A proline in a surface loop, followed directly by a lysine and a histidine, is the landmark of this site on a Rieske domain-containing protein. Around it lie a second loop and short stretches of strand, which contribute small hydrophobic side chains and two arginines. The binder was a nanobody, numbered here sequentially along its chain rather than by an antibody scheme.

Target sequence: MSGRYRLTSVETVENEGTWLFTVRDERDEDVEVLLVPCEDDEGGAVEAWVNSCTHEAQPLYREGVGAAVREGAVVCPKHGSMFDTCSGYCDNGPAAETTLPSVEISVEDGQVYLTDGDVRFLRAGPSEDDDDDDGPSSTSHLRL

Starting nanobody: EVQLVESGGGLVQAGGSLRLSCVASGITIEELIMAWYRQPPGNERDWVATIVGEKTYYADSVKGRFTVSRDNAKNTLYLQMNSLEPEDTATYYCWDFDNQIWGQGTLVTVSS

The two are predicted to dock like this:
């Protein structure tokens, strides 16, 4: 069934390490979503996670630098919580026992598609609504 | 025992520069997630910067002015602080995320 949007290729995500895009959710808010390679042979080749640490909404991906990945986990730079790239689950730090929100994607023939009916694709790259440096969603992180 | 010892704090004029050091003992910092925090007088401890591998992350208030780095041969974490403002006055702490250890802090005072 149509209603999918081609985002990028698996090869691009693997080569760049992380790949960011922006969607608009049901609340008419811009949300940054991060594609990461999943190294789990049992999972998909790529997973999609909301670019916001579950503790204090700190962005995980930063423009010009990308997201920090260590041993199959995305690291929140503020307090060091680590979110598994394949499951989004965090078992350490202030975000422990939480899971990153995601959007639905599919991988077909080496291509990554946005398939989530609850969001609308806006652009590759960061949100333009918040002109702070790393370009986060409308939720502010300036209250560190 | 694992210890982190900060040094390099002091009094500096606004617009000046200062480099803080955090010497680690009892651990090798090369593979660790390390950070700098600061506690302004009468306030809570605030995040400043984090280094993960070769990637560096900064609080918005210091971005472009501060640089975190490490020297693995000296087992030392650094914070280079440029264009200092009175609002940067605080006790600066080194933090080891992996072992959950704070240093003792080094005071930075920025005068106008």
């Amino acid at each position: 069934m149509s209603g999918r949007y081609r985002l990028t290729s698996v090869e691009t995500v693997e080569n760049e390490g992380t790949w960011l895009f922006t969607v608009r959710d049901e609340r008419d808010e811009d949300v940054e979503v991060l594609l990461v390679p999943c190294e789990d042979d049992e999972g998909g080749a790529v997973e999609a996670w909301v670019n916001s640490c579950t503790h204090e909404a700190q962005p995980l991906y930063r423009e010009g630098v990308g997201a920090a990945v260590r041993e199959g986990a995305v690291v929140c730079p503020k307090h060091g919580s680590m979110f598994d790239t394949c499951s989004g689950y965090c078992d350490n730090g202030p975000a422990a026992e939480t899971t990153l929100p995601s959007v639905e994607i599919s991988v077909e023939d080496g291509q990554v598609y946005l398939t989530d009916g609850d969001v609308r694709f806006l652009r590759a790259g960061p949100s333009e609504d918040d002109d702070d440096d790393d370009g986060p969603s409308s939720t502010s992180h300036l209250r560190l | 025992e694992v210890q982190l010892v900060e040094s390099g704090g002091g009094l500096v004029q606004a617009g000046g520069s200062l480099r803080l050091s955090c010497v680690a003992s009892g651990i090798t910092i090369e593979e660790l997630i390390m950070a700098w925090y600061r506690q302004p007088p009468g306030n809570e401890r605030d995040w400043v910067a984090t280094i993960v591998g070769e990637k560096t992350y900064y609080a918005d208030s210091v971005k472009g002015r501060f640089t975190v780095s490490r020297d693995n041969a000296k087992n030392t974490l650094y914070l280079q602080m440029n264009s200092l403002e009175p609002e940067d006055t605080a006790t600066y702490y080194c933090w080891d995320f992996d072992n959950q250890i704070w240093g003792q802090g080094t005071l930075v005072t920025v005068s106008s």

All structures and binding outcomes here were predicted from models of the interface, and none was measured. Each variant was built on, and compared with, the best design so far. Mutations always refer to the nanobody.

The first variant combined Thr50Gln and Tyr57Leu in CDR2. Thr50 had rested on the target's Pro77 and hydrogen-bonded to its backbone. Tyr57 had lain against the target's Arg62, Val65, Ala68 and Pro77, with hydrogen bonds to the backbone of Gly66 and Ala68. The pair was predicted to be very harmful, and the model could not place the nanobody reliably. Altering two neighbors of the proline at once may have spoiled the fit around it.

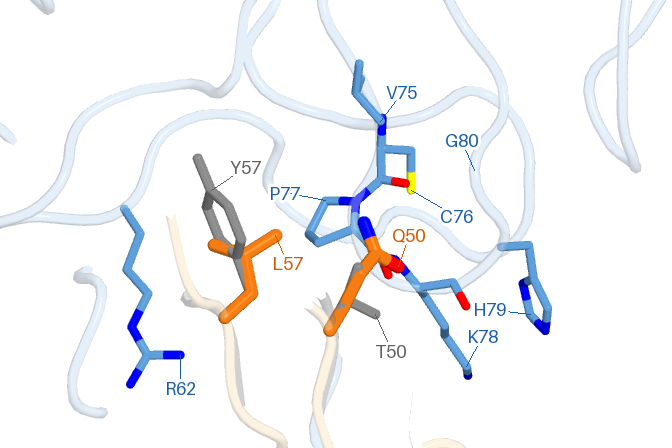
Tyr57Leu and Thr50Gln laid onto the earlier pose near the target's Arg62 and Pro77, with old side chains gray, new ones orange and target residues blue. These views use one predicted model apiece and draw its polar contacts as dashes; only those that persist from model to model count as bonds in the text.

Next came Leu32Gln, Thr50Ile and Tyr58Trp. Leu32, in CDR1, had only grazed the target's Arg70, Thr50 had held Pro77, and the backbone of Tyr58 had hydrogen-bonded to Arg62. The modelled interaction got weaker, with no trustworthy pose. Isoleucine lacks threonine's hydroxyl, so a lost bond to the proline's backbone is one possible cause.

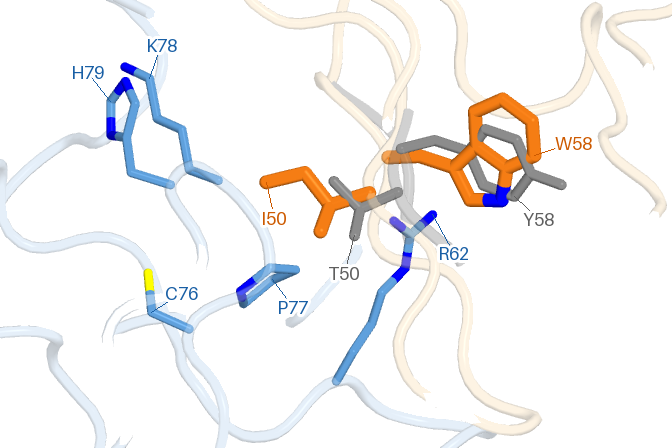
Thr50Ile and Tyr58Trp overlaid on the earlier pose, beside the target's Arg62 and Pro77.

Tyr57Trp and Phe97Trp enlarged two rings, one lying between the target's Arg62 and Pro77, the other, in CDR3, against its Lys78, His79 and Gly80. This was computed to be unfavorable, and the binding geometry was again uncertain. Tryptophan may have been too bulky at either position.

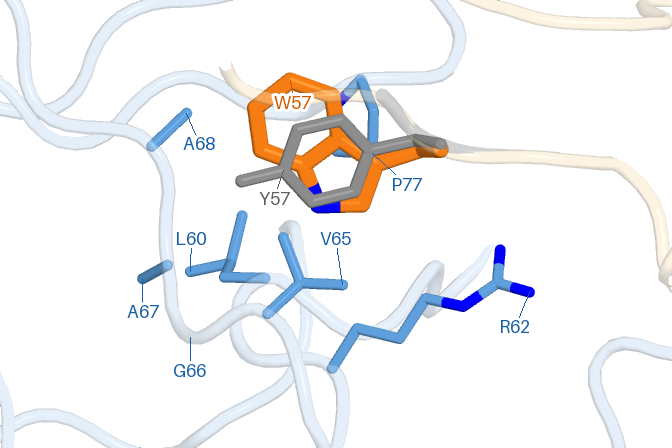
Tyr57Trp superimposed on the earlier pose, among the target's Arg62, Val65, Ala68 and Pro77.

Gly53Asp and Tyr57Phe were then tried in CDR2. Gly53 had made no lasting contact, whereas Tyr57 had both packed against the target and bonded to its backbone. Together they were predicted to boost binding, and this became the best design so far. Phe57 stayed against the target's Arg62, Ala68 and Pro77, while Asp53 just reached Val69. The tyrosine's hydrogen bonds disappeared, as did one from the nanobody's Lys55 to Val65. The ring therefore seemed to matter more than its hydroxyl, although the gain could have come from either mutation.

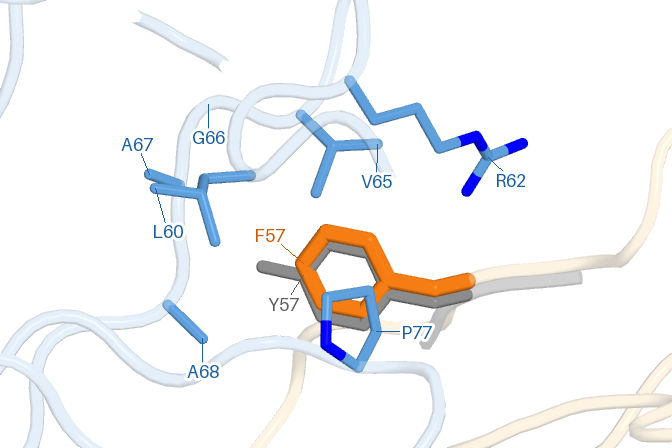
Tyr57Phe with the target's Arg62, Val65, Ala68 and Pro77.

Another variant paired Leu32Ile with Val52Ile. Leu32 had brushed the target's Arg70, and Val52, in CDR2, had packed against Ala68. The prediction was for diminished binding. Ile32 remained marginal, and Ile52 reached Val75 as well as Ala68, so the contacts did not explain the decline.

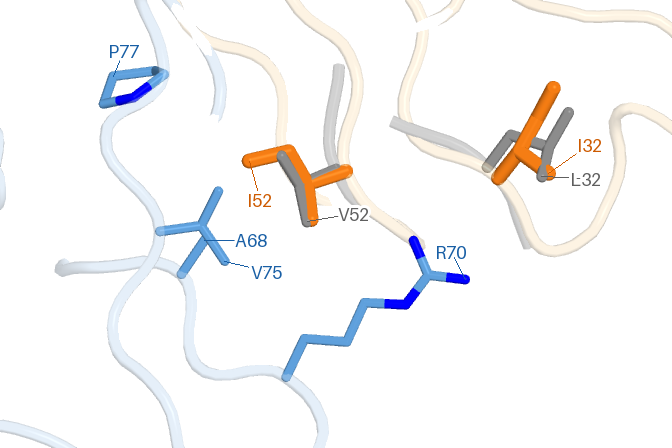
Val52Ile and Leu32Ile near the target's Ala68, Arg70 and Val75.

Thr56Ile, Tyr58Arg and Phe97Ile arrived together. In the best design so far, Thr56 had hydrogen-bonded to the target's Arg62 through both backbone and side chain, Tyr58 had leaned on that arginine, and Phe97 had covered His79 and Gly80. The modelled interaction got stronger, and all three were carried forward. Yet the new residues made only glancing contacts: Ile56 with Val65, Arg58 with Arg62, and Ile97 with Pro77 through Gly80. The nanobody's framework residue Trp47 gained packing against Arg62 but lost its hydrogen bond to Pro77, and its Glu31 lost one to Arg70. A small resettling of the interface may have helped, but the contacts gave no clear reason.

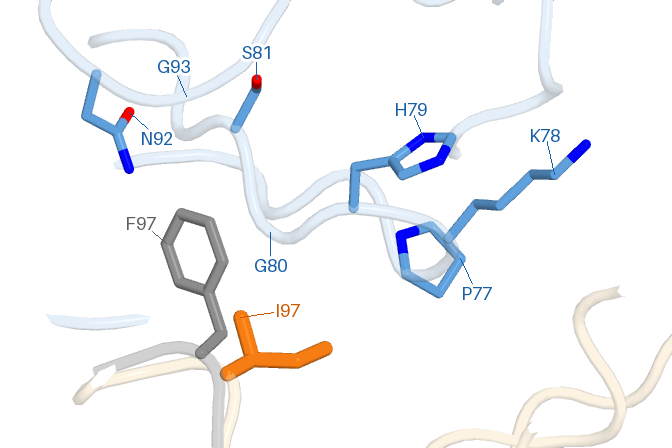
Phe97Ile beside the target's Pro77, Lys78, His79 and Gly80.

Glu31Lys, Leu32Lys and Asp98Asn all bordered the target's Arg70. The two CDR1 residues had touched it lightly, and Asp98, in CDR3, had formed a salt bridge with it. The set was predicted to be harmful. Lys31 made a backbone hydrogen bond to the arginine, Lys32 and Asn98 skimmed it, and the nanobody's Asp53 took over the salt bridge. Its Trp95 also stopped packing on the target's His79. Removing two acids and adding two lysines beside an arginine plausibly made the local charge less welcoming.

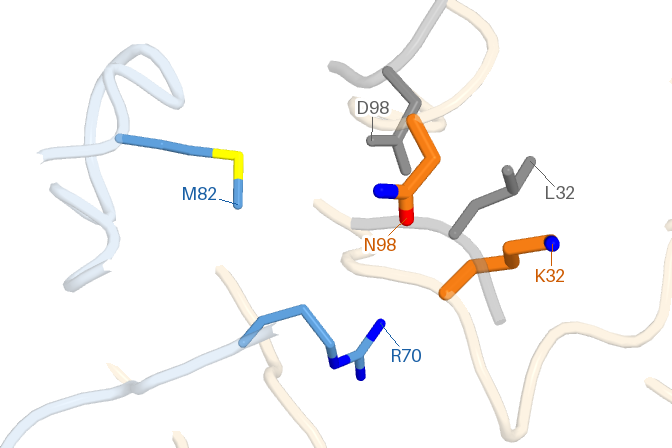
Asp98Asn and Leu32Lys with the target's Arg70 and Met82.

Phe57Glu and Trp95Asn exchanged aromatic side chains for polar ones. Phe57 had been nestled among the target's Arg62, Val65, Ala67, Ala68 and Pro77, and Trp95, in CDR3, had lain on His79. The change was computed to be strongly unfavorable and yielded no dependable pose. Probably too much nonpolar packing was lost, and burying a glutamate would also be costly.

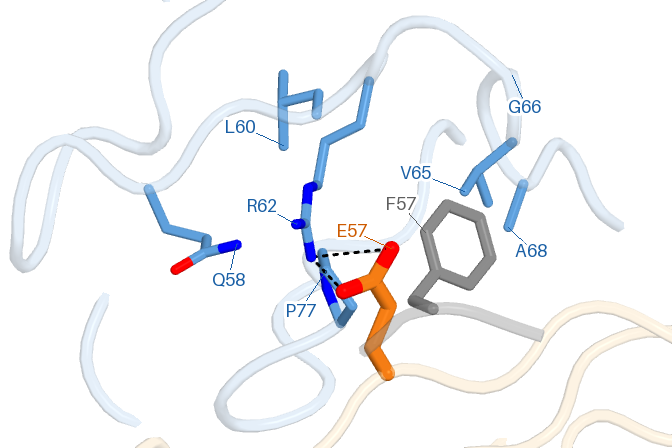
Phe57Glu among the target's Arg62, Val65, Ala68 and Pro77.

Lys55Asn and Ile97Val shortened two side chains. Lys55, in CDR2, had packed on the target's Val65 and hydrogen-bonded to the backbone of Ala67, while Ile97 had lightly touched Pro77 through Gly80. Predicted binding diminished sharply. Asn55 kept the packing but lost the hydrogen bond, Val97 settled on Gly80, and the nanobody's Trp47 regained its bond to Pro77. Asparagine may have been too short to reach the target's backbone, though the valine could have shared the blame.

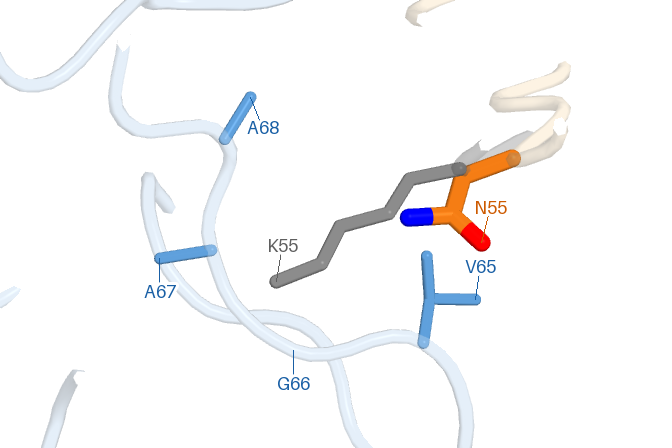
Lys55Asn next to the target's Val65, Gly66, Ala67 and Ala68.

Ile33Val was then joined with Phe57Leu. Ile33, in CDR1, had packed against the target's Arg70 and Val75, and Phe57 had spanned the patch from Arg62 to Pro77. The modelled interaction became much weaker. Val33 no longer packed on Val75, and Leu57 retained only Arg62 and Pro77. New contacts from the nanobody's Tyr37, Trp47 and Lys55 apparently could not offset the thinner hydrophobic packing.

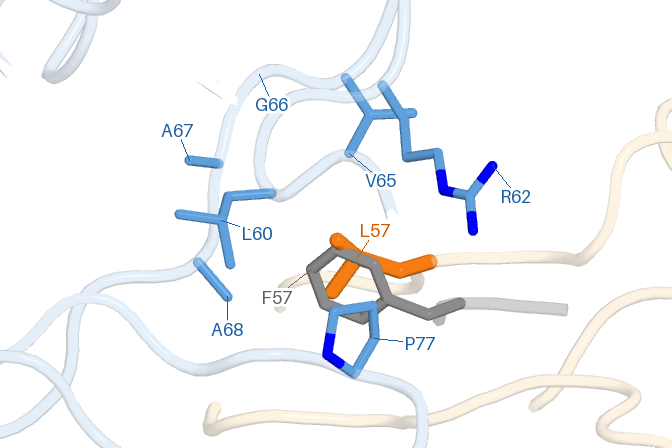
Phe57Leu with the target's Arg62, Val65, Ala67, Ala68 and Pro77.

A further variant carried Leu32His, Ile56Lys and Asp98Leu. Leu32 and Ile56 had made slight contact with the target's Arg70 and Val65, respectively, and Asp98 had been paired with Arg70. These mutations were computed to be unfavorable. His32 and Lys56 stayed peripheral, and Leu98 grazed Met82. The nanobody's Asp53 again supplied the salt bridge, and its Glu31 bonded to Arg70, so the contacts left the loss unexplained.

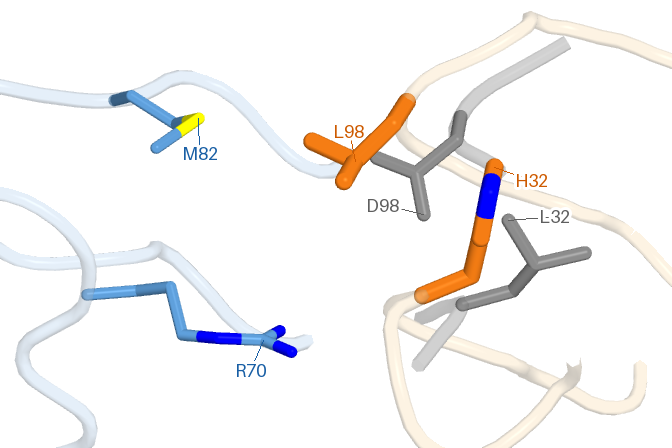
Asp98Leu and Leu32His near the target's Arg70 and Met82.

Phe57Met and Ile97Asp changed the ring beside the target's Ala68 and Pro77 and the side chain skimming Pro77 through Gly80. They were predicted to do severe harm, and no convincing pose emerged. Flexible methionine may have been a poor substitute for a flat ring, and aspartate may have been hard to accommodate near backbone carbonyls.

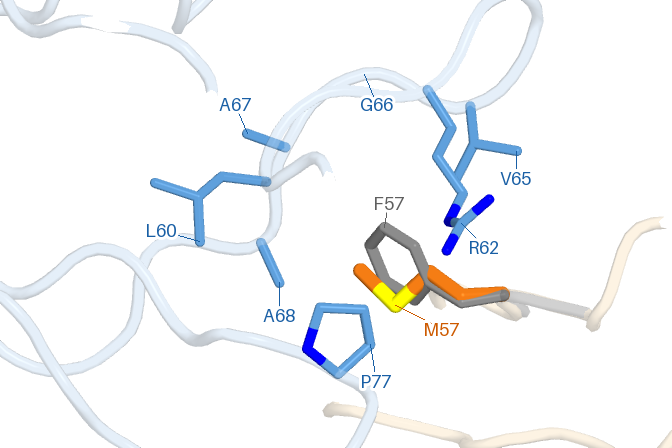
Phe57Met laid onto the earlier pose, near the target's Arg62, Ala68 and Pro77.

Leu32Thr was tested with Phe57Leu, replacing a marginal neighbor of the target's Arg70 and the ring that covered Arg62, Val65, Ala67, Ala68 and Pro77. The result was computed to be highly unfavorable. Thr32 was still marginal, and Leu57 again gave up Val65 and both alanines, although the nanobody's Glu31 and Trp47 recovered hydrogen bonds. Large predicted losses had now accompanied leucine with three different partner mutations, which pointed toward the missing ring.

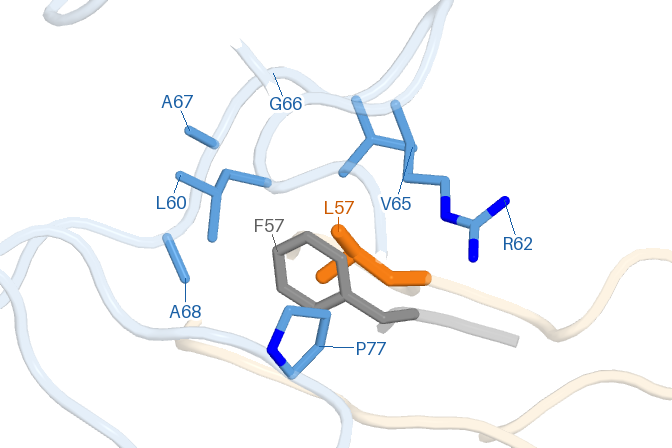
Phe57Leu amid the target's Arg62, Val65, Ala68 and Pro77.

Val52Ile was also combined with Asp98Ser. Val52 had packed only on the target's Ala68, and Asp98 had held the salt bridge to Arg70. This pair was predicted to be helpful and was kept. Ile52 spread across Ala68, Val75 and Pro77, while Ser98 made no persistent contact. The nanobody's Asp53 paired with Arg70, and the backbone of its Glu31 bonded to it too. Fuller packing with a preserved salt bridge could explain the gain. However, both Ile52 and the Asp53 bridge had appeared in poorer variants, so neither guaranteed improvement.

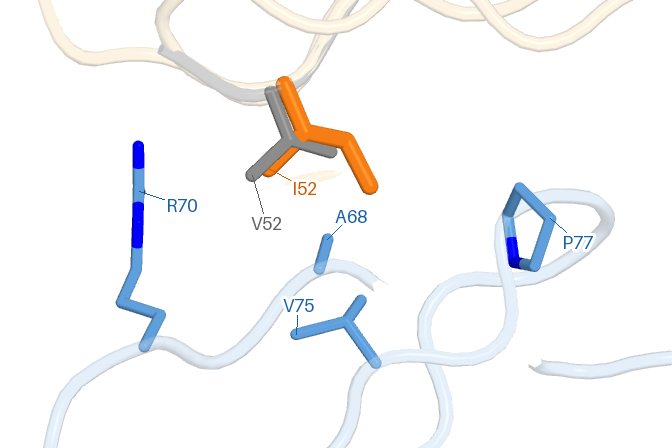
Val52Ile with the target's Ala68, Arg70, Val75 and Pro77.

Leu32Glu and Ser98Leu changed two residues that had no regular contact with the target in the best design so far. They were predicted to be harmless but brought no clear gain, and were not kept. Glu32 brushed the target's Arg70, and Leu98 packed on Met82. These contacts at the rim were presumably too exposed to add much.

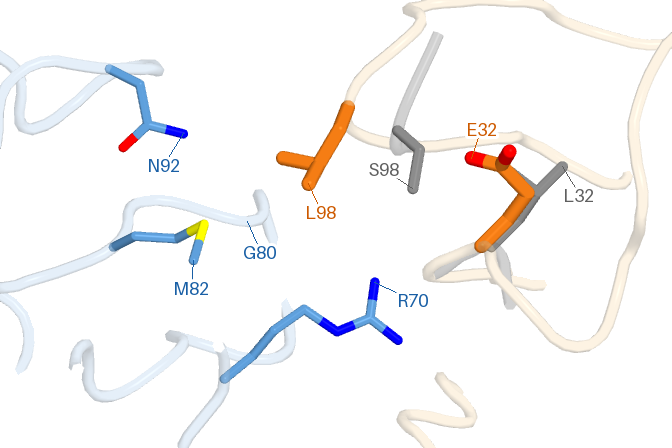
Ser98Leu and Leu32Glu beside the target's Arg70 and Met82.

The best design overall therefore carried Val52Ile, Gly53Asp, Thr56Ile, Tyr57Phe, Tyr58Arg, Phe97Ile and Asp98Ser. Its predicted binding was far stronger than that of the starting nanobody, and its interface was modelled with confidence.

Final nanobody: EVQLVESGGGLVQAGGSLRLSCVASGITIEELIMAWYRQPPGNERDWVATIIDEKIFRADSVKGRFTVSRDNAKNTLYLQMNSLEPEDTATYYCWDISNQIWGQGTLVTVSS

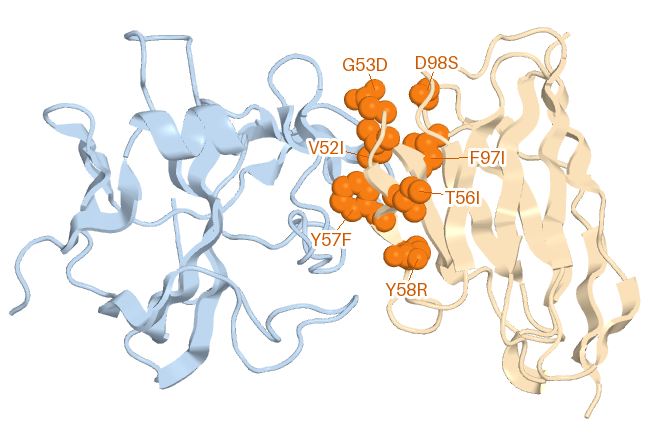
The whole final complex, with the target pale blue, the nanobody pale orange and side chains that differ from the start as orange spheres.

Because mutations always came in groups, the preferences at single positions remain inferences. The predictions favored a binder that surrounds the target's Pro77 and covers the neighboring Val65, Ala68 and Val75. On the nanobody, that meant phenylalanine at 57, a branched hydrophobic residue at 52, and a small hydrogen-bonding threonine at 50. They also favored keeping Lys55 to reach the backbone of the target's Val65 and Ala67. The aromatic Tyr37, Trp47 and Trp95 met the target's Pro77, Lys78 and His79, though the first two were never varied. The target's Arg70 was served by the nanobody's Asp53 as an acidic partner, Ile33 for packing and the backbone of Glu31, leaving position 98 fairly tolerant.

The predictions argued against replacing the six-membered ring at 57 with an aliphatic, acidic or bulkier side chain. They also discouraged changing Thr50, shortening Ile33, Lys55 or Ile97, and gathering positive charge beside the target's Arg70.